Minibinder mutations against a phage-like baseplate assembly protein

Target, a phage-like baseplate assembly protein or one domain of it: MATDPHIKNLIRMGRVSSIHPAEMAVKVVFEDKDNLVSDMLPVLVRGSSGNRDYWLPDVGEQVCCLMLPNGHNAGICLGSYYSESDPPTIADAQKRRIDFGDGSFVEFDRATGGLTIRCTGDIVVNGRTISLN

Starting binder, 68 residues: SSSREVLKEFRRQFSFEQIVEILIEALKSMREHGLVDIEDAIEMFVEAFFEDEKEREEALKILRKKFN

The site was largely nonpolar. The binder's first helix lay along target Pro42, Ile76 and Leu66 to Pro69. Its second helix met target helix residues Ile7 and Leu10 and strand residues Ile11, Met13 and Cys64, while its third covered target Leu44 to Arg46 and Leu78. All structures and binding effects here were computed, and would need experiments to confirm them.

Design 1. E25M made predicted binding much weaker than for the starting binder. Glu25, in the binder's second helix, had rested against target Thr3, Ile7, Lys8 and Ile11. With methionine, the binder could not be placed reliably. Methionine keeps a long side chain but lacks the carboxylate, which may have suited the nearby hydroxyl and lysine.

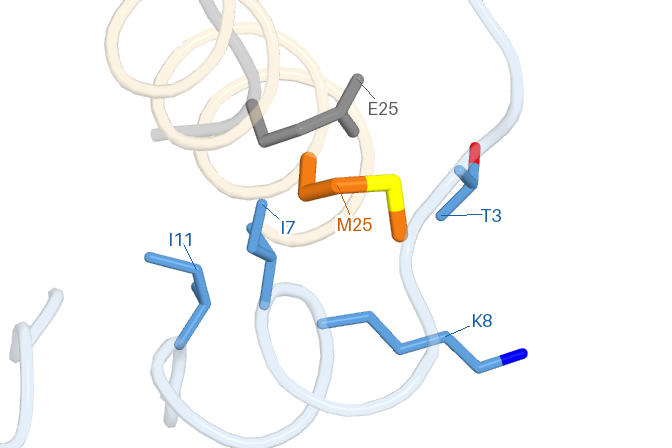
E25M beside target Thr3, Ile7, Lys8 and Ile11, with the old side chain gray, the new one orange and target residues blue. Each close-up shows one of several predicted models, with close polar atoms joined by dashes; only those that persist from model to model count as bonds in the text.

Design 2. I22S/M30L came out far behind the starting binder in the prediction. In the second helix, Ile22 had contacted target Ile7, Leu10 and Leu66, and Met30 had reached target Cys64. The variant's binding mode was uncertain. A small polar serine would cover that hydrophobic cluster poorly, although the leucine could also have contributed.

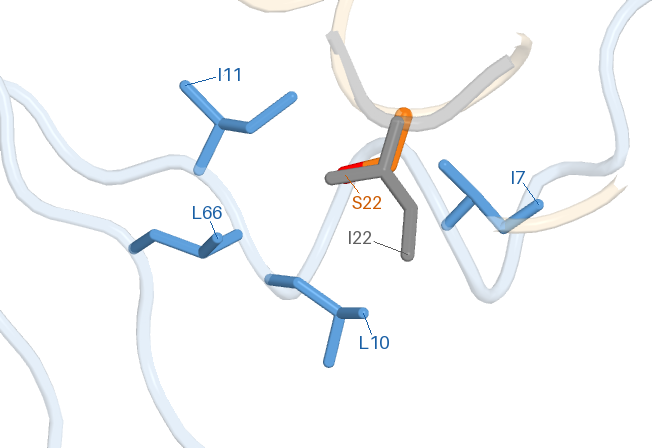
I22S, overlaid on the earlier design's pose, with target Ile7, Leu10, Ile11 and Leu66.

Design 3. Q13L/L35G had a positive predicted effect and became the best design so far. Leu13, in the first helix, kept glutamine's contact with target Pro69 and offered the ring a nonpolar partner. In a binder loop, Leu35 had only grazed target Tyr81 and Tyr82, whereas Gly35 formed a backbone-to-backbone hydrogen bond with Tyr82. Glycine's flexibility may have allowed this, but either mutation could have supplied the gain. Both were carried forward.

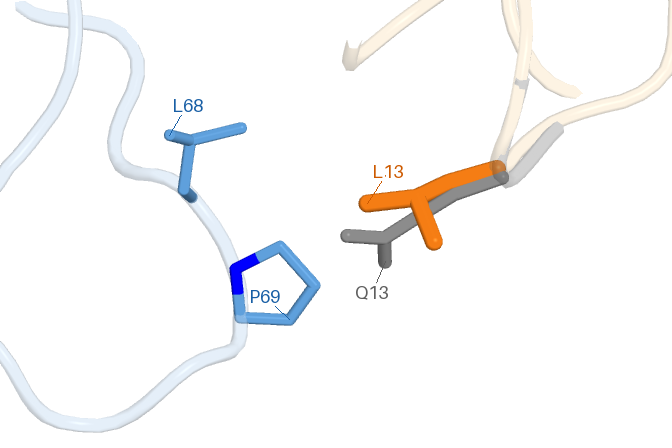
Q13L with target Leu68 and Pro69.

Design 4. With V6L/A26V, the modelled interaction got much weaker. Val6 in the first helix had nestled among target Pro42, Leu68, Gly75 and Ile76, and Ala26 in the second had faced target Ile11. No dependable complex emerged. Both mutations added bulk at existing contacts, so crowding at one or both was plausible.

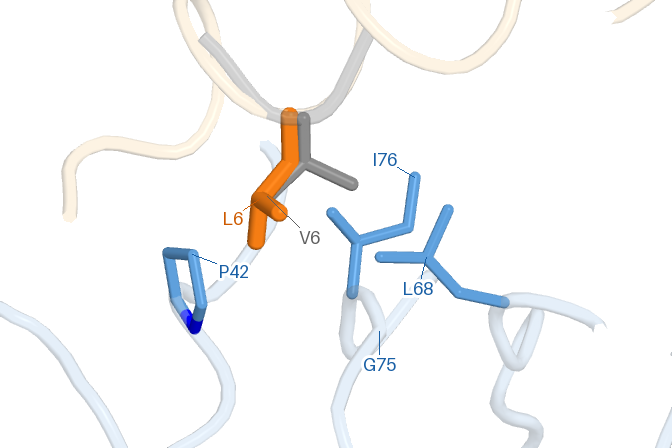
V6L with target Pro42, Leu68, Gly75 and Ile76.

Design 5. S2L/S3I had a strongly negative predicted effect. At the binder's N-terminus, Leu2 made fuller contact with target Pro42, and Ile3 added target Leu44 and Ile76 to the Pro42 contact that serine had made. Elsewhere, binder Ser29 lost target Met13, binder Met30 lost target Cys64, and the Gly35 hydrogen bond disappeared. The extra hydrophobic contact at one end may have shifted the binder at the other end's expense.

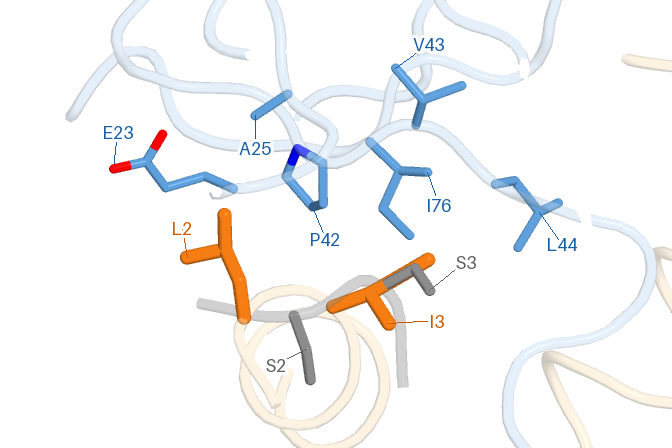
S2L/S3I with target Glu23, Ala25, Pro42, Val43, Leu44 and Ile76.

Design 6. Predicted binding was much weaker with E25H. In the best design so far, binder Glu25 hydrogen-bonded to target Thr3 and lay against target Lys8 and Ile11. Histidine left the binder's placement unresolved. Polarity alone was apparently insufficient, perhaps because the ring lacks glutamate's negative charge and flexible reach.

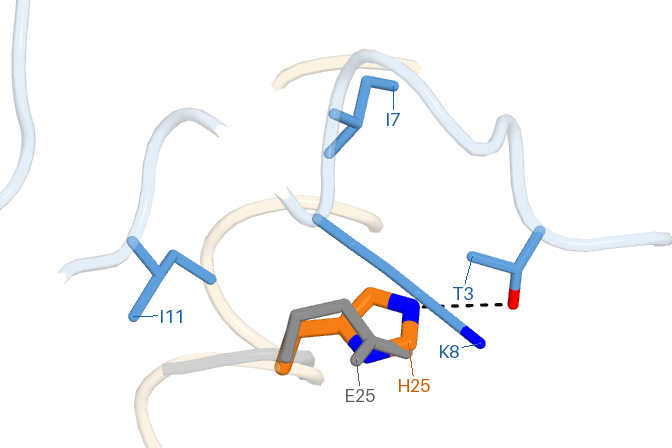
E25H with target Thr3, Ile7, Lys8 and Ile11.

Design 7. M44R came out ahead in the prediction and was kept in the best design so far. Met44, in the third helix, had contacted target Leu44 and Arg46. Arginine stayed against Arg46 and added a hydrogen bond to the backbone of target Leu78. That bond may have outweighed both the closeness of two positive charges and the loss of binder Asp40's hydrogen bond to the Arg46 backbone. Arginines can also stack their flat end groups despite sharing a charge.

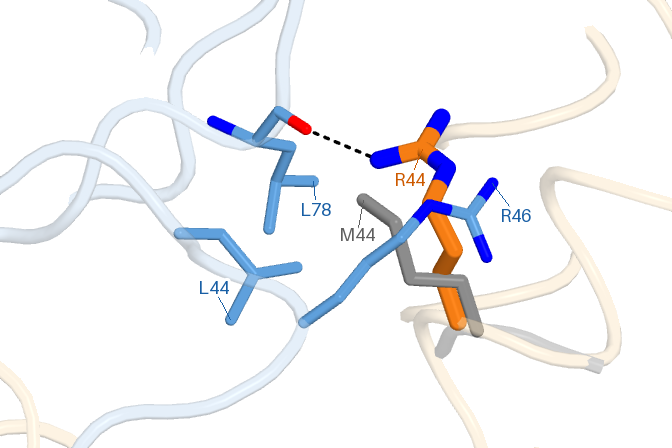
M44R with target Leu44, Arg46 and Leu78.

Design 8. F10A weakened the modelled interaction greatly. Phe10, in the first helix, had spanned target Leu66, Met67 and Leu68, and the alanine variant found no convincing position on the target. A methyl group cannot cover the same surface, so this single mutation suggested that the ring was an important hydrophobic anchor.

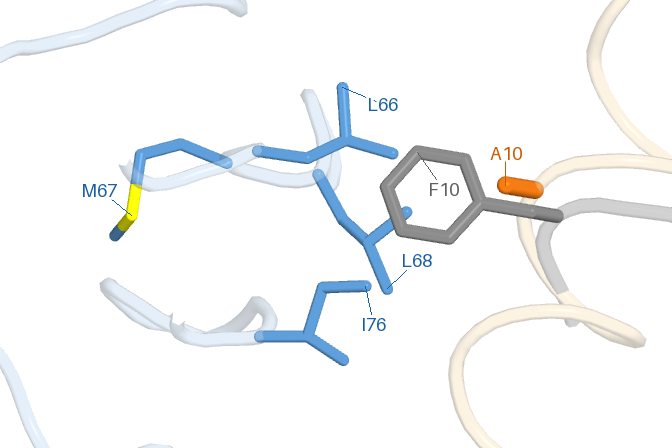
F10A with target Leu66, Met67, Leu68 and Ile76.

Design 9. The predicted effect of K28V/R44W was negative. Neither lysine nor valine at binder position 28, in the second helix, contacted the target consistently. Trp44 lay against target Leu44, Val45 and Arg46 and removed the like-charge pairing, but gave up the hydrogen bond to target Leu78. That bond may have been worth more than broader packing, though valine could also have destabilized its helix.

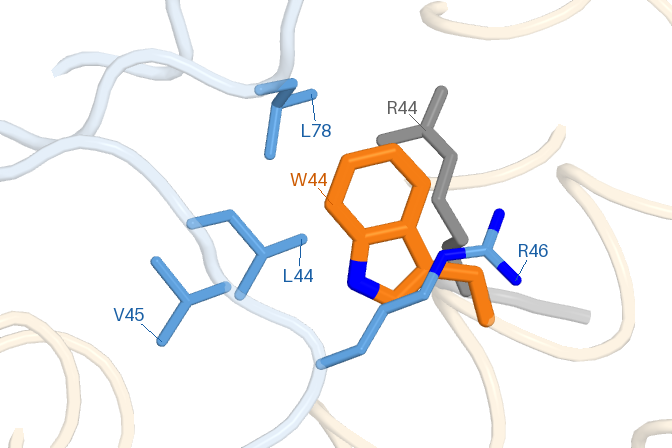
R44W with target Leu44, Val45, Arg46 and Leu78.

Design 10. S2D/E25I fell far behind in the prediction. Binder Ser2 had only brushed target Pro42, while Glu25 had bonded to target Thr3 and contacted Ile7, Lys8 and Ile11. The new complex was too uncertain to interpret. Isoleucine's side chain cannot hydrogen-bond, and the earlier single mutations at 25 made it the likelier cause, without clearing Asp2.

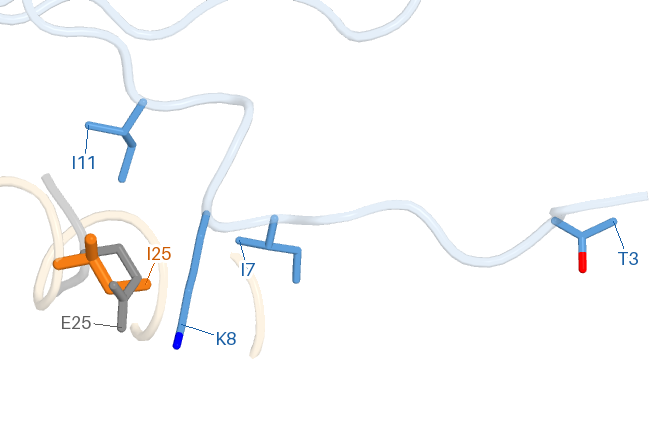
E25I with target Thr3, Ile7, Lys8 and Ile11.

Design 11. For E21Q/F45L, predicted binding was much weaker. Glu21 in the second helix had rested on target Ile7, whereas glutamine only skimmed Ile7 and Met1. In the third helix, Leu45 retained target Leu78 but lost phenylalanine's contact with target Leu44. Binder Met30 gained Leu78, but the binder's Phe10 and Ser29 lost target Met67 and Met13, respectively, and the Gly35 bond vanished. A smaller side chain at 45 may have let the interface shift, although its effect was not isolated.

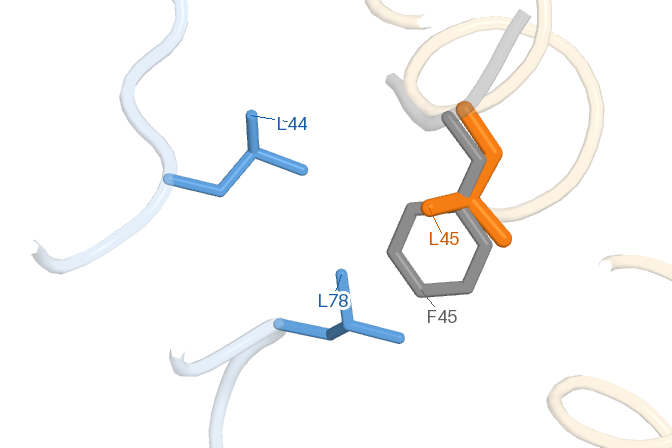
F45L with target Leu44 and Leu78.

Design 12. K28E/R44G gave a large negative predicted effect. Binder Lys28 had no lasting target contact, but Arg44 had touched target Arg46 and bonded to the target Leu78 backbone. The variant had no well-defined docking position. Glycine removes that whole side chain and tends to loosen helices, a plausible explanation, though the charge reversal at 28 may also have mattered.

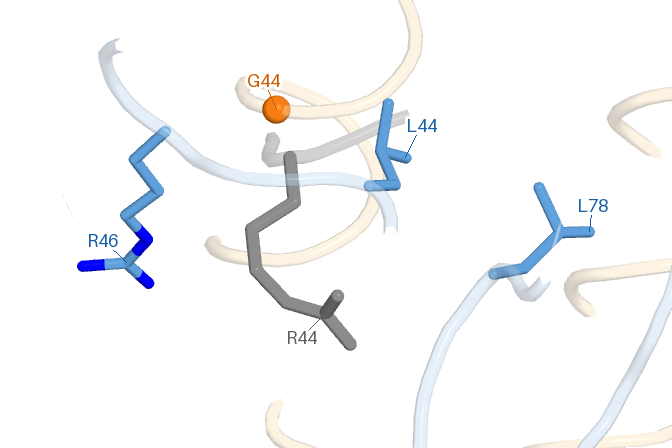
R44G with target Leu44, Arg46 and Leu78.

Design 13. The modelled interaction became far weaker with L7M/E25Y. Leu7 in the first helix had contacted target Ile76, and Glu25 had held its bond to target Thr3 beside Lys8. No trustworthy arrangement was found for the variant. A bulky, neutral tyrosine fitted the pattern of poorly tolerated glutamate replacements, leaving the effect of Met7 unknown.

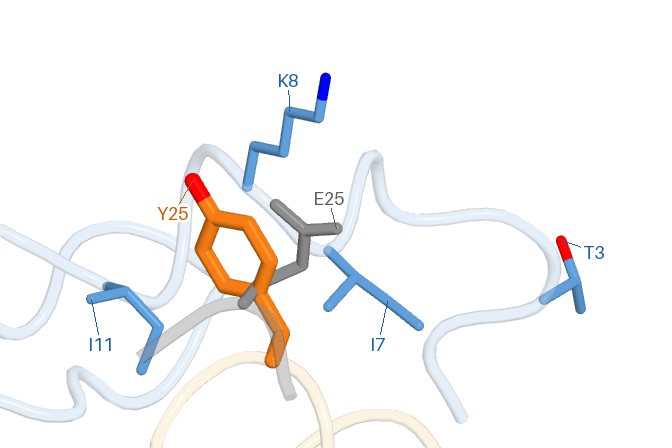
E25Y with target Thr3, Ile7, Lys8 and Ile11.

Design 14. V6S/M30S finished far behind in the prediction. Binder Val6 had sat among target Pro42, Leu68, Gly75 and Ile76, and binder Met30 against target Cys64 and Tyr81. Where the variant would sit remained unclear. Serine probably left one or both of these nonpolar patches underfilled.

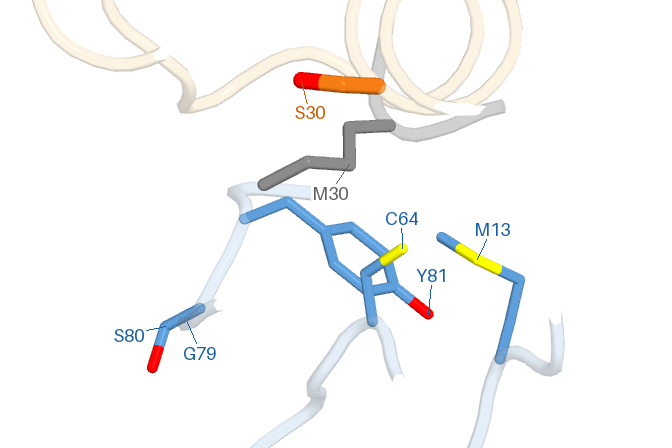
M30S, overlaid on the earlier design's pose, with target Met13, Cys64, Gly79, Ser80 and Tyr81.

Design 15. V6F/R44W made predicted binding far weaker. Phe6 kept target Leu68, Gly75 and Ile76 and exchanged Pro42 for Leu66, while Trp44 again covered target Leu44 to Arg46 without the Leu78 bond. Binder Arg4 gained target Ser48, but binder Glu9 lost target Leu68, and binder Phe10 lost both Met67 and Leu68. The drop exceeded that of design 9, which also carried Trp44, suggesting that the ring at 6 displaced its neighbors in the first helix.

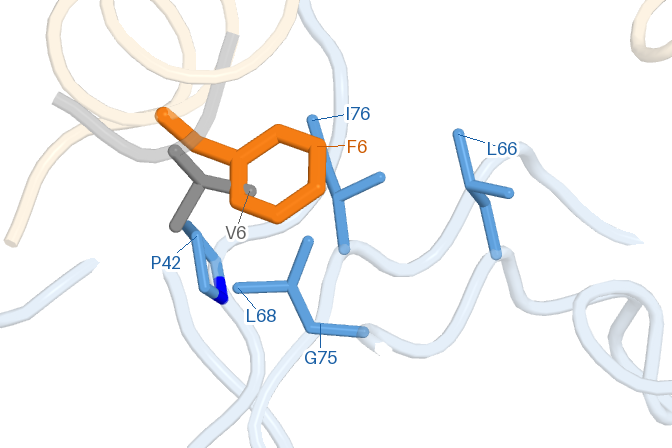
V6F with target Pro42, Leu66, Leu68, Gly75 and Ile76.

Design 16. Predicted binding was stronger with S3Q/F14Y, which became the best design so far. Gln3 kept serine's contact with target Pro42, reached target Leu44 and hydrogen-bonded to the target Val45 backbone. In the loop after the first helix, Tyr14 retained target Leu10 and traded Pro69 for contact and a hydrogen bond with target His6. Each mutation combined packing with a new polar bond, so the credit could not be divided.

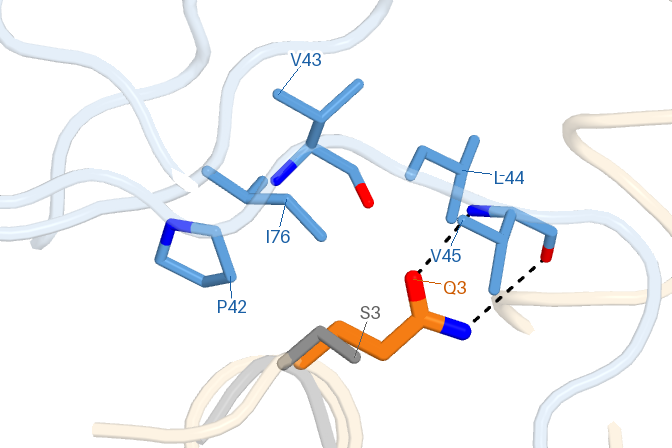
S3Q with target Pro42, Val43, Leu44, Val45 and Ile76.

Design 17. Q3L/Y14F came out behind design 16 in the prediction. Leu3 contacted target Pro42, Leu44 and Ile76 but could not bond to Val45, and Phe14 returned to target Leu10 and Pro69 without the His6 bond. Binder Phe10 and Phe49 also gained target Ile76. The added nonpolar contacts apparently did not make up for losing the pair of hydrogen bonds.

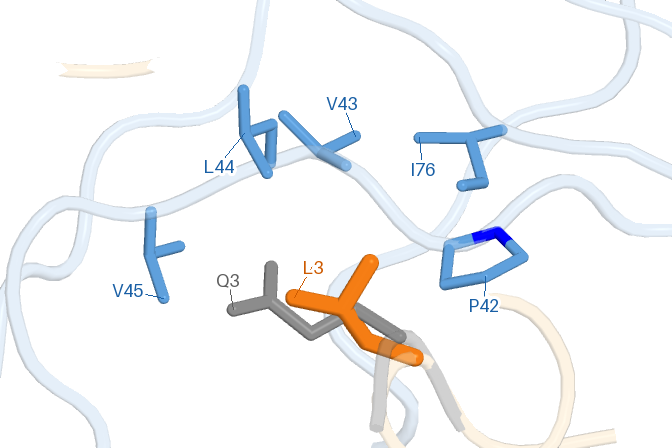
Q3L with target Pro42, Val43, Leu44, Val45 and Ile76.

Design 18. M30F/R31Q left predicted binding essentially unchanged and was not carried forward. Phe30 kept methionine's contacts with target Cys64 and Tyr81 and added Leu78 and Gly79, while neither residue at binder position 31 engaged the target steadily. The Gly35 bond to target Tyr82 was lost, possibly offsetting the wider packing.

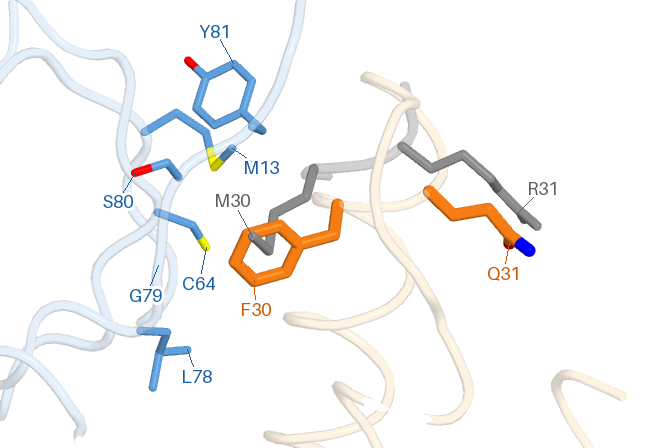
M30F/R31Q with target Met13, Cys64, Leu78, Gly79, Ser80 and Tyr81.

Design 16 was the best overall, carrying S3Q/Q13L/F14Y/L35G/M44R. Its predicted binding was much stronger than the starting binder's, and its interface was modelled with confidence.

Final binder: SSQREVLKEFRRLYSFEQIVEILIEALKSMREHGGVDIEDAIERFVEAFFEDEKEREEALKILRKKFN

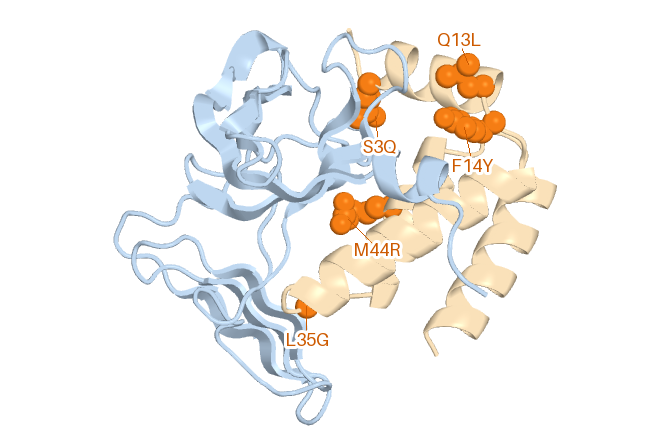
The final complex, with the target pale blue, the binder pale orange and the side chains that differ from the start as orange spheres.

For this target, the predictions favored a closely fitted hydrophobic center with well-placed hydrogen bonds around it. The clearest binder requirements, from single mutations, were a large nonpolar side chain such as Phe10 over target Leu66 to Leu68, glutamate at 25 beside target Thr3 and Lys8, and arginine rather than methionine at 44, reaching the target Leu78 backbone.

Paired mutations gave less certain support to the binder's compact Val6 by target Gly75 and Ile76, Ile22 in the target's Ile7, Leu10 and Leu66 cluster, small Ala26 against target Ile11, and Phe45 across target Leu44 and Leu78. Binder position 30 accepted methionine or phenylalanine. At the edges, the favored pairs were Gln3 with Tyr14, bonding to target Val45 and His6, and Leu13 with Gly35, meeting target Pro69 and the Tyr82 backbone.

The predictions argued against replacing binder Glu25, shrinking the hydrophobic anchors, resizing Val6, or trading the edge hydrogen bonds for nonpolar bulk. Extra contacts at one position did not help when the binder lost its hold elsewhere.